# Designing a minibinder against a bacterial metal-sensitive transcriptional regulator

Target sequence: MDNAKPATKSDCHAPQHGDPAANGKVDHSEKPLSGHGDRAKLIARLKRIEGQVRGVQRMVAEEEYCIDVLTQIAALQSALKGVGLVLLEEHMAHCVVQAARTSDQAVEEKLEEVSQAIARFTR

Starting minibinder: QPFSGLEKFFKIIEKAFNELIENPDNPGIEEIIKIQLKLLLKVLKKRKKSKIYKKAKKLLKEFLKKNGDKAKKFFKKLGLDELIEIAEED

The two are predicted to dock like this:
Amino acid sequence: MDNAKPATKSDCHAPQHGDPAANGKVDHSEKPLSGHGDRAKLIARLKRIEGQVRGVQRMVAEEEYCIDVLTQIAALQSALKGVGLVLLEEHMAHCVVQAARTSDQAVEEKLEEVSQAIARFTR
Amino acid sequence: QPFSGLEKFFKIIEKAFNELIENPDNPGIEEIIKIQLKLLLKVLKKRKKSKIYKKAKKLLKEFLKKNGDKAKKFFKKLGLDELIEIAEED
Repeated sequence: MDNAKPATKSDCHAPQHGDPAANGKVDHSEKPLSGHGDRAKLIARLKRIEGQVRGVQRMVAEEEYCIDVLTQIAALQSALKGVGLVLLEEHMAHCVVQAARTSDQAVEEKLEEVSQAIARFTR
Repeated sequence: QPFSGLEKFFKIIEKAFNELIENPDNPGIEEIIKIQLKLLLKVLKKRKKSKIYKKAKKLLKEFLKKNGDKAKKFFKKLGLDELIEIAEED
């Protein structure tokens, strides 16, 4: 039971520079992109990964061959990479689109952030 | 210099594209490039005729010219033909 206690709502992890009120006081007609389905899918993938980790724990406790354990670790690495790609596409795209509604400078700043995130992710 | 973030964005795309050509068995790199190009397309559509649009279009033209048909085939594979159309407008 992971309890990240209520609520983590961070479309871009921090208040966006410049127009802090935009997220909370925009038009009511805006589709809420609070990520109901997207977040649930991400959490489900993470829960599946958690089960895979528990499987590796059992393999180690039961002294299974290391090559078989390494195969499962490789599967975990691939699964985590998939979660990272979902996060990159959905969260950063949302922030870039919001910046593009604002100004060239806002887009420039968000593209810089995306570039830095990609560099960290692909190391 | 203006738009240095946009230029860094394109440099990462080009580096990743060259790596993909040399090592095509890296599907993670292909997906990252796809995400970046989809972001670029969204920016172009939202900032049409702005200074950043003109700069991005210029960089896109240079990328496609430098990488030739390989890049065009890659964009078509990703379903991003609209970027080619934008780059080829006058």

None of these binders was made or assayed, so every structure and every effect on binding is a computed prediction.

## Step 1: Leu39Thr

Swapping Leu39 for threonine, in the binder's second helix, was predicted to boost binding. Leucine had rested against target Met92, Ala93, Val96 and Val114, whereas the shorter threonine reached only Met92 and Val96. Meanwhile binder Phe9 and Ile35 both gained contact with target Met92, and Phe9 formed a backbone hydrogen bond with target Ser115. A smaller side chain may have let its neighbours settle more closely against this nonpolar surface. The variant became the baseline, the design against which further swaps were judged.

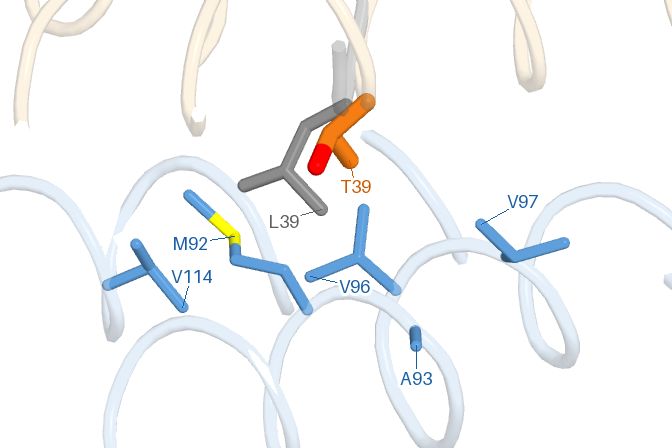
Leu39Thr beside target Met92, Ala93, Val96, Val97 and Val114, with the old side chain in gray, the new one in orange and target residues in blue. The close-ups each come from a single predicted structure, whose polar contacts are dashed; the text counts only contacts that most of the models share.

## Step 2: Ala16Asn

Ala16Asn, in the first helix, was predicted to leave binding about the same. Alanine had made no consistent contact with the target, and asparagine only grazed target Ile118 and Thr122. Elsewhere, binder Glu31 lost touch with target Leu85, and binder Ile35 with target Leu88. A polar amide at the edge of a largely nonpolar patch seemed to offer little, and the baseline kept alanine.

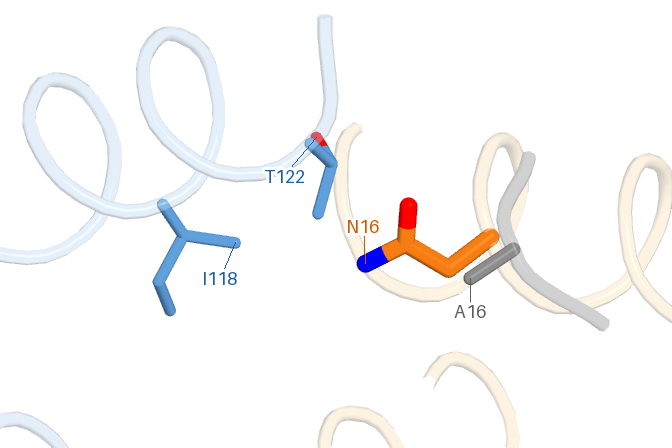
Ala16Asn near target Ile118 and Thr122.

## Step 3: Lys8Tyr

Predicted binding hardly moved with Lys8Tyr, also in the first helix. Lysine had formed a salt bridge with target Glu112, while the tyrosine ring lay against target Ser115 and Gln116 instead. Binder Lys55 picked up a salt bridge with target Glu108, and binder Phe9 lost its hydrogen bond to Ser115. These gains and losses may have cancelled. The swap was not retained.

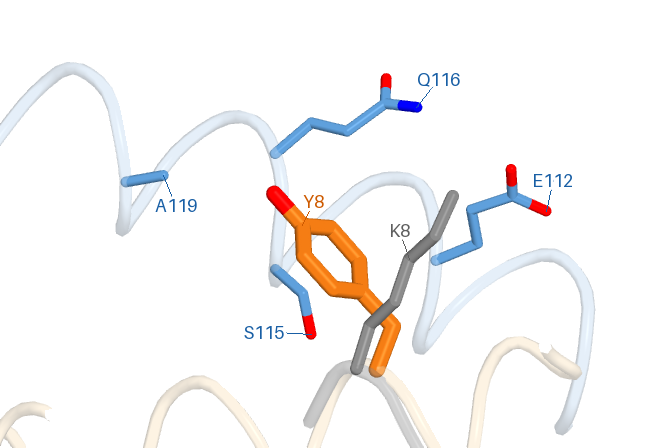
Lys8Tyr with target Glu112, Ser115, Gln116 and Ala119.

## Step 4: Lys46Glu

The charge reversal Lys46Glu, late in the second helix, had no appreciable effect on predicted binding. Lysine had touched target Val97, Ala100 and Arg101, placing its positive charge near the arginine's. Glutamate turned that pairing into a salt bridge but gave up Val97. Charge pairs exposed to water often contribute little, which may explain why the better match brought no gain. Lys46 stayed.

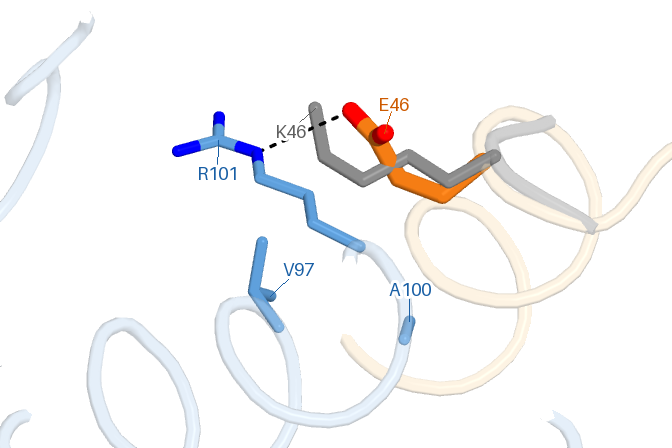
Lys46Glu alongside target Val97, Ala100 and Arg101.

## Step 5: Ile35Lys

Ile35Lys, in the middle of the second helix, was predicted to diminish binding. Isoleucine had fitted against target Leu88, Glu89 and Met92. Lysine left these for a salt bridge with target Glu90, and the binder's pose shifted. Binder Gln36 gained a hydrogen bond to target Glu89, but binder Glu31 moved away from target Leu85 and Glu89, and binder Ile32 from target Phe121. The new polar interactions apparently could not make up for the lost hydrophobic packing, so the swap was dropped.

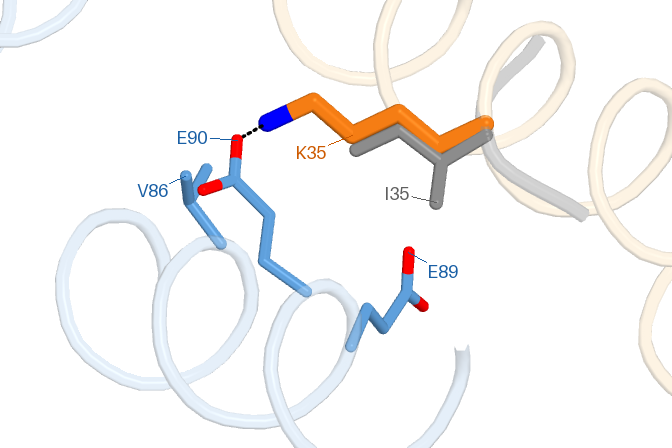
Ile35Lys near target Val86, Glu89 and Glu90, with the old binder superimposed on the new pose.

## Step 6: Glu31Ala

With Glu31Ala, early in the second helix, the binding prediction was essentially unchanged. Glutamate had leaned on target Leu85 while sitting close to the similarly charged target Glu89. Alanine preserved the Leu85 contact and removed that charge, which suggested that any repulsion had been mild. The baseline kept glutamate.

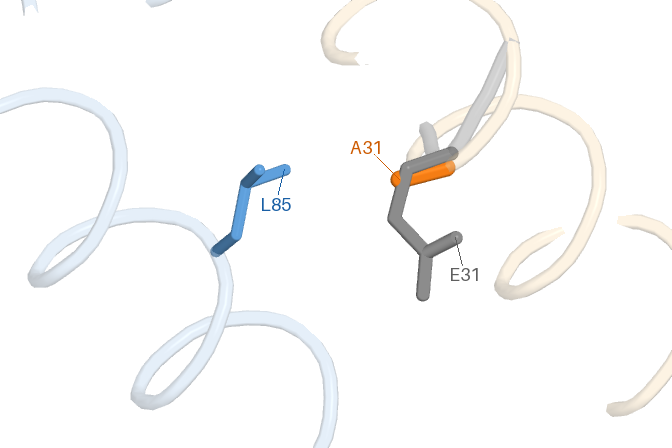
Glu31Ala next to target Leu85.

## Step 7: Gly5Ser

Gly5Ser, near the start of the first helix, was predicted to neither boost nor diminish binding. Serine preserved glycine's backbone hydrogen bond to target Glu108 and added hydrogen bonds to the Glu108 backbone and to target Glu112. Binder Phe3 also reached target Asp104. However, the packing of binder Lys8 moved from Glu112 to Ser115, and binder Phe9 lost its bond to Ser115. The hydroxyl seemed to rearrange the local contacts for no net benefit, and it was not carried forward.

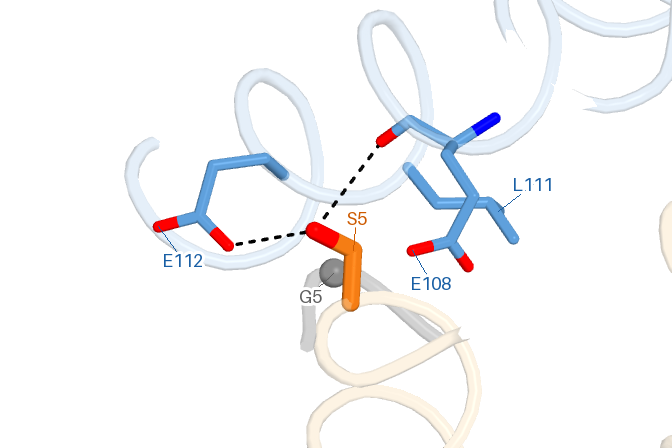
Gly5Ser among target Glu108, Leu111 and Glu112.

## Step 8: Phe9Ile

The prediction for Phe9Ile, in the first helix, was diminished binding. The phenylalanine ring had spanned target Met92 and Leu111. Isoleucine still touched Leu111 and lay against target Ser115, but it lost Met92 and the backbone hydrogen bond to Ser115. Binder Gly5 gained a backbone hydrogen bond to target Glu112, while binder Ile32 and Ile35 lost target Phe121 and Leu88, respectively. Hydrophobicity alone was evidently not enough, and the ring's size and shape probably mattered. Phe9 was kept.

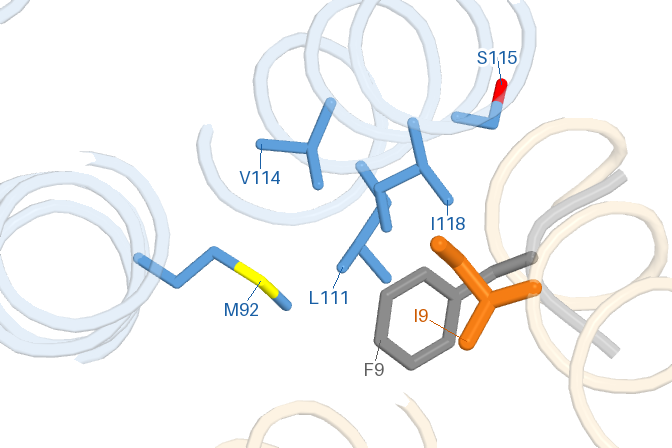
Phe9Ile with target Met92, Leu111, Val114, Ser115 and Ile118.

## Step 9: Ile52His

Ile52His, near the start of the third helix, was predicted to diminish binding sharply. Isoleucine had nestled against target Asp104 and Val107 and made a backbone hydrogen bond with Asp104. Histidine formed hydrogen bonds with Asp104 and target Glu108, but the Val107 contact vanished, as did the backbone bonds from binder positions 51 and 52 to Asp104.

The first turn of a helix exposes backbone NH groups that suit an acidic partner. Disturbing that arrangement, along with the nonpolar contact, probably cost far more than histidine supplied. The swap was discarded.

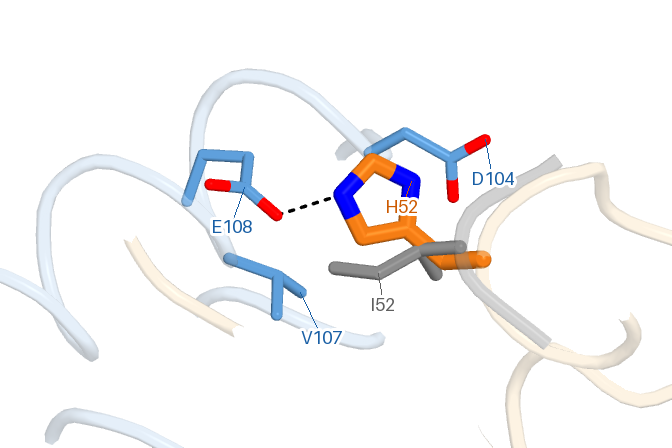
Ile52His facing target Asp104, Val107 and Glu108.

## Step 10: Leu6Lys

A large drop in predicted binding came with Leu6Lys, in the first helix. Leucine had sat against target Leu111, with its backbone hydrogen bonded to target Glu108. The lysine variant could not be placed reliably on the target, so its contacts were unknown. One plausible reading was that a charge was poorly tolerated at this hydrophobic spot, even with a glutamate nearby. The baseline kept leucine.

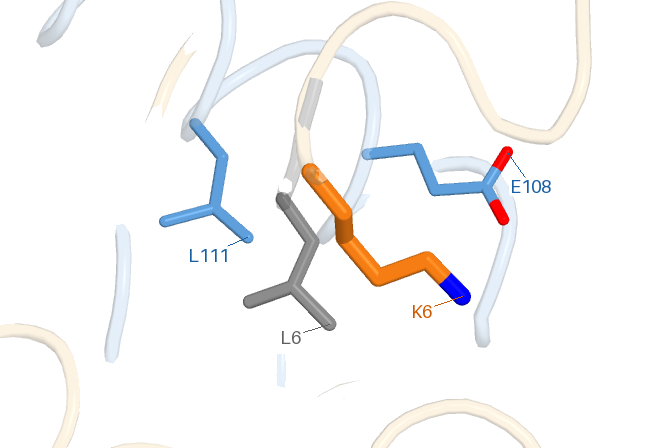
Leu6Lys shown with target Glu108 and Leu111.

## Step 11: Gly28Phe

Gly28Phe, at the start of the second helix, was predicted to boost binding. Glycine, lacking a side chain, had only brushed target Leu85. The phenylalanine ring reached target Lys81, Leu85, Phe121 and Thr122, and binder Ile32 gained contact with Thr122 as well. The ring probably covered a largely nonpolar patch that had been left open, extending the interface at little cost to existing contacts. It joined Thr39 in the new baseline.

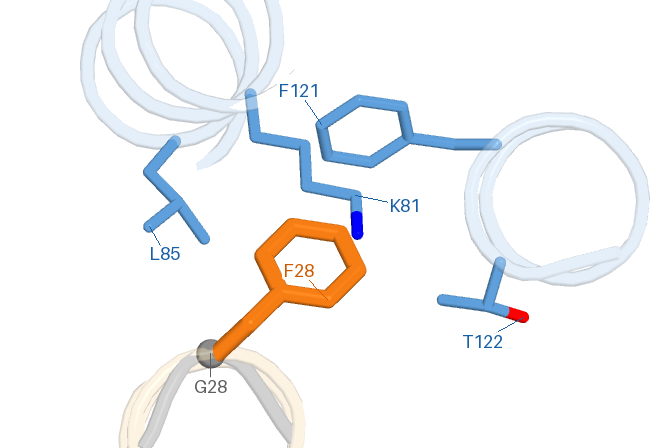
Gly28Phe amid target Lys81, Leu85, Phe121 and Thr122.

## Step 12: Arg47Ser

Predicted binding was diminished by Arg47Ser, in the loop between the second and third helices. Arginine had stretched along target Ala100, Ser103 and Asp104, forming a hydrogen bond to the Ala100 backbone and a salt bridge with Asp104. Serine made only a glancing contact with Ala100, and binder Val43 lost target Ala100 and Val107. The small side chain seemed to lack both the reach and the charge to secure this end of the interface, and it was not adopted.

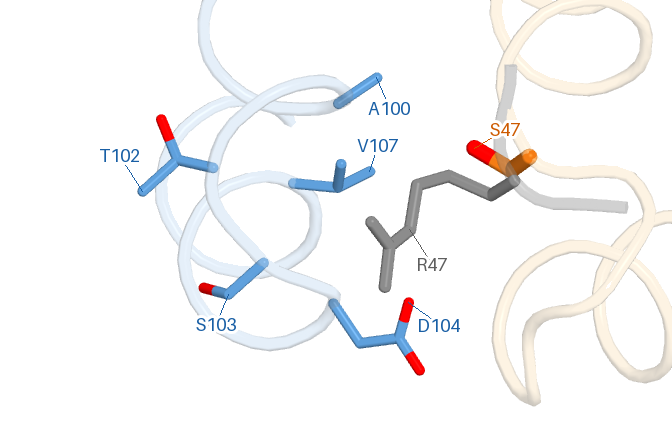
Arg47Ser near target Ala100, Thr102, Ser103, Asp104 and Val107.

## Step 13: Lys8Arg

Lys8Arg, in the first helix, left predicted binding much as it was. Arginine maintained the salt bridge with target Glu112 and added contact with target Ser115. Since tyrosine had also been tolerated, this position appeared permissive, with no strict need for a positive charge. Lysine remained in the baseline.

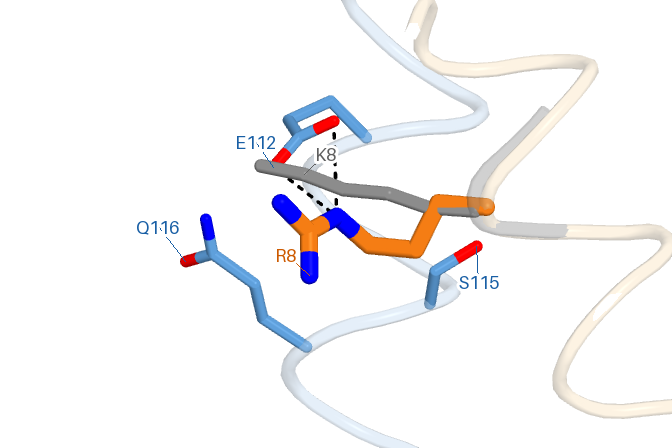
Lys8Arg beside target Glu112, Ser115 and Gln116.

## Step 14: Phe3Ile

For Phe3Ile, in the binder's N-terminal loop, little change in binding was predicted. Phenylalanine had rested on target Glu108, whereas isoleucine found no lasting partner, and binder Ser4 lost its hydrogen bonds to Glu108. That glutamate instead touched binder Ile52 and formed a salt bridge with binder Lys55. The third helix may thus have compensated for the loop. The swap was set aside.

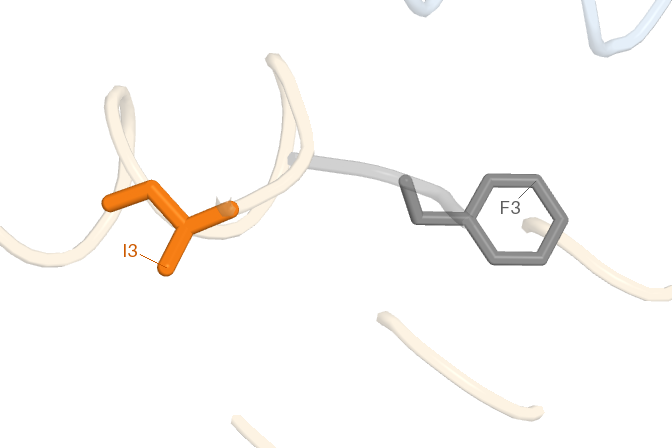
Phe3Ile, with the old binder overlaid on the new pose and no target residue near enough to be drawn.

## Step 15: Arg47His

Arg47His, in the loop after the second helix, was predicted to diminish binding. Histidine still touched target Ala100 but reproduced neither arginine's hydrogen bond to that backbone nor its salt bridge with target Asp104. Binder Val43 again lost Ala100. Shorter and usually uncharged, histidine was apparently a poor substitute, and Arg47 stayed.

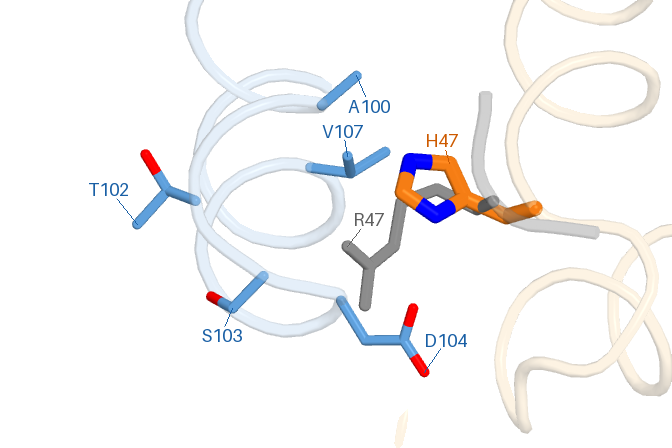
Arg47His with target Ala100, Thr102, Ser103, Asp104 and Val107.

## Step 16: Arg47Asp

Placing aspartate at the same loop position, Arg47Asp, was also predicted to diminish binding. It held none of arginine's contacts. Binder Val43 lost target Ala100, binder Lys46 lost target Val97, and binder Ser4 lost a hydrogen bond to target Glu108. A negative charge would be unwelcome near target Asp104, but serine and histidine had also fared poorly, so the loss of arginine's interactions was the likelier common cause. The baseline was left as it was.

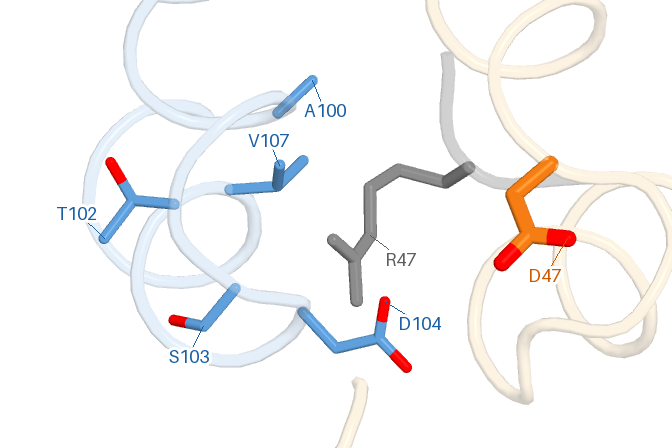
Arg47Asp in the region of target Ala100, Thr102, Ser103, Asp104 and Val107.

## The final design

The best design overall carried Leu39Thr+Gly28Phe. Together these swaps were predicted to boost binding greatly over the starting minibinder, and the interface was modelled with confidence.

Final sequence: QPFSGLEKFFKIIEKAFNELIENPDNPFIEEIIKIQLKTLLKVLKKRKKSKIYKKAKKLLKEFLKKNGDKAKKFFKKLGLDELIEIAEED

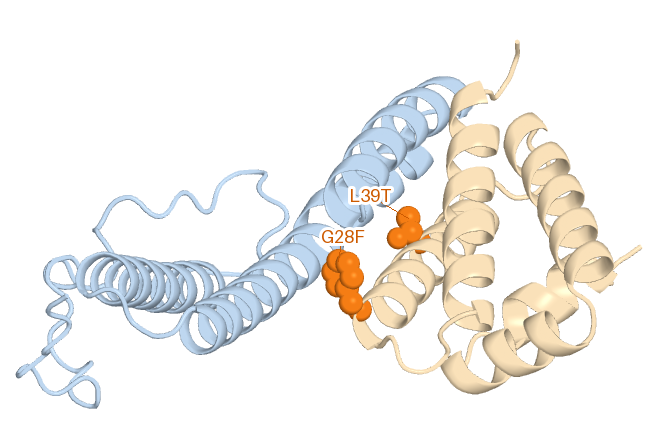
The whole final complex, with the target in pale blue, the binder in pale orange and the side chains that differ from the start as orange spheres.

## What this target wants from a binder

The predictions favored well-fitted hydrophobic side chains along the target's helices. On the binder, that meant leucine at position 6 against target Leu111, an aromatic ring at 9 near Leu111 and Val114, isoleucine at 35 against Leu88, and a large ring at 28 over Leu85 and Phe121. Bulk did not help everywhere, since at position 39, facing target Val96, threonine was preferred to leucine.

Around target Asp104, the predictions favored binder Arg47 for its reach and charge, together with backbone hydrogen bonds from positions 51 and 52 and an isoleucine at 52 against target Val107. Backbone bonds from binder positions 4 to 6 similarly held target Glu108.

Binder positions 3, 5, 8, 16, 31 and 46 tolerated the swaps tried, and extra hydrogen bonds or better matched charges there brought no predicted gain. The changes to avoid were charged or polar replacements for Leu6, Ile35 and Ile52, a smaller aliphatic side chain in place of Phe9, and shorter substitutes for Arg47.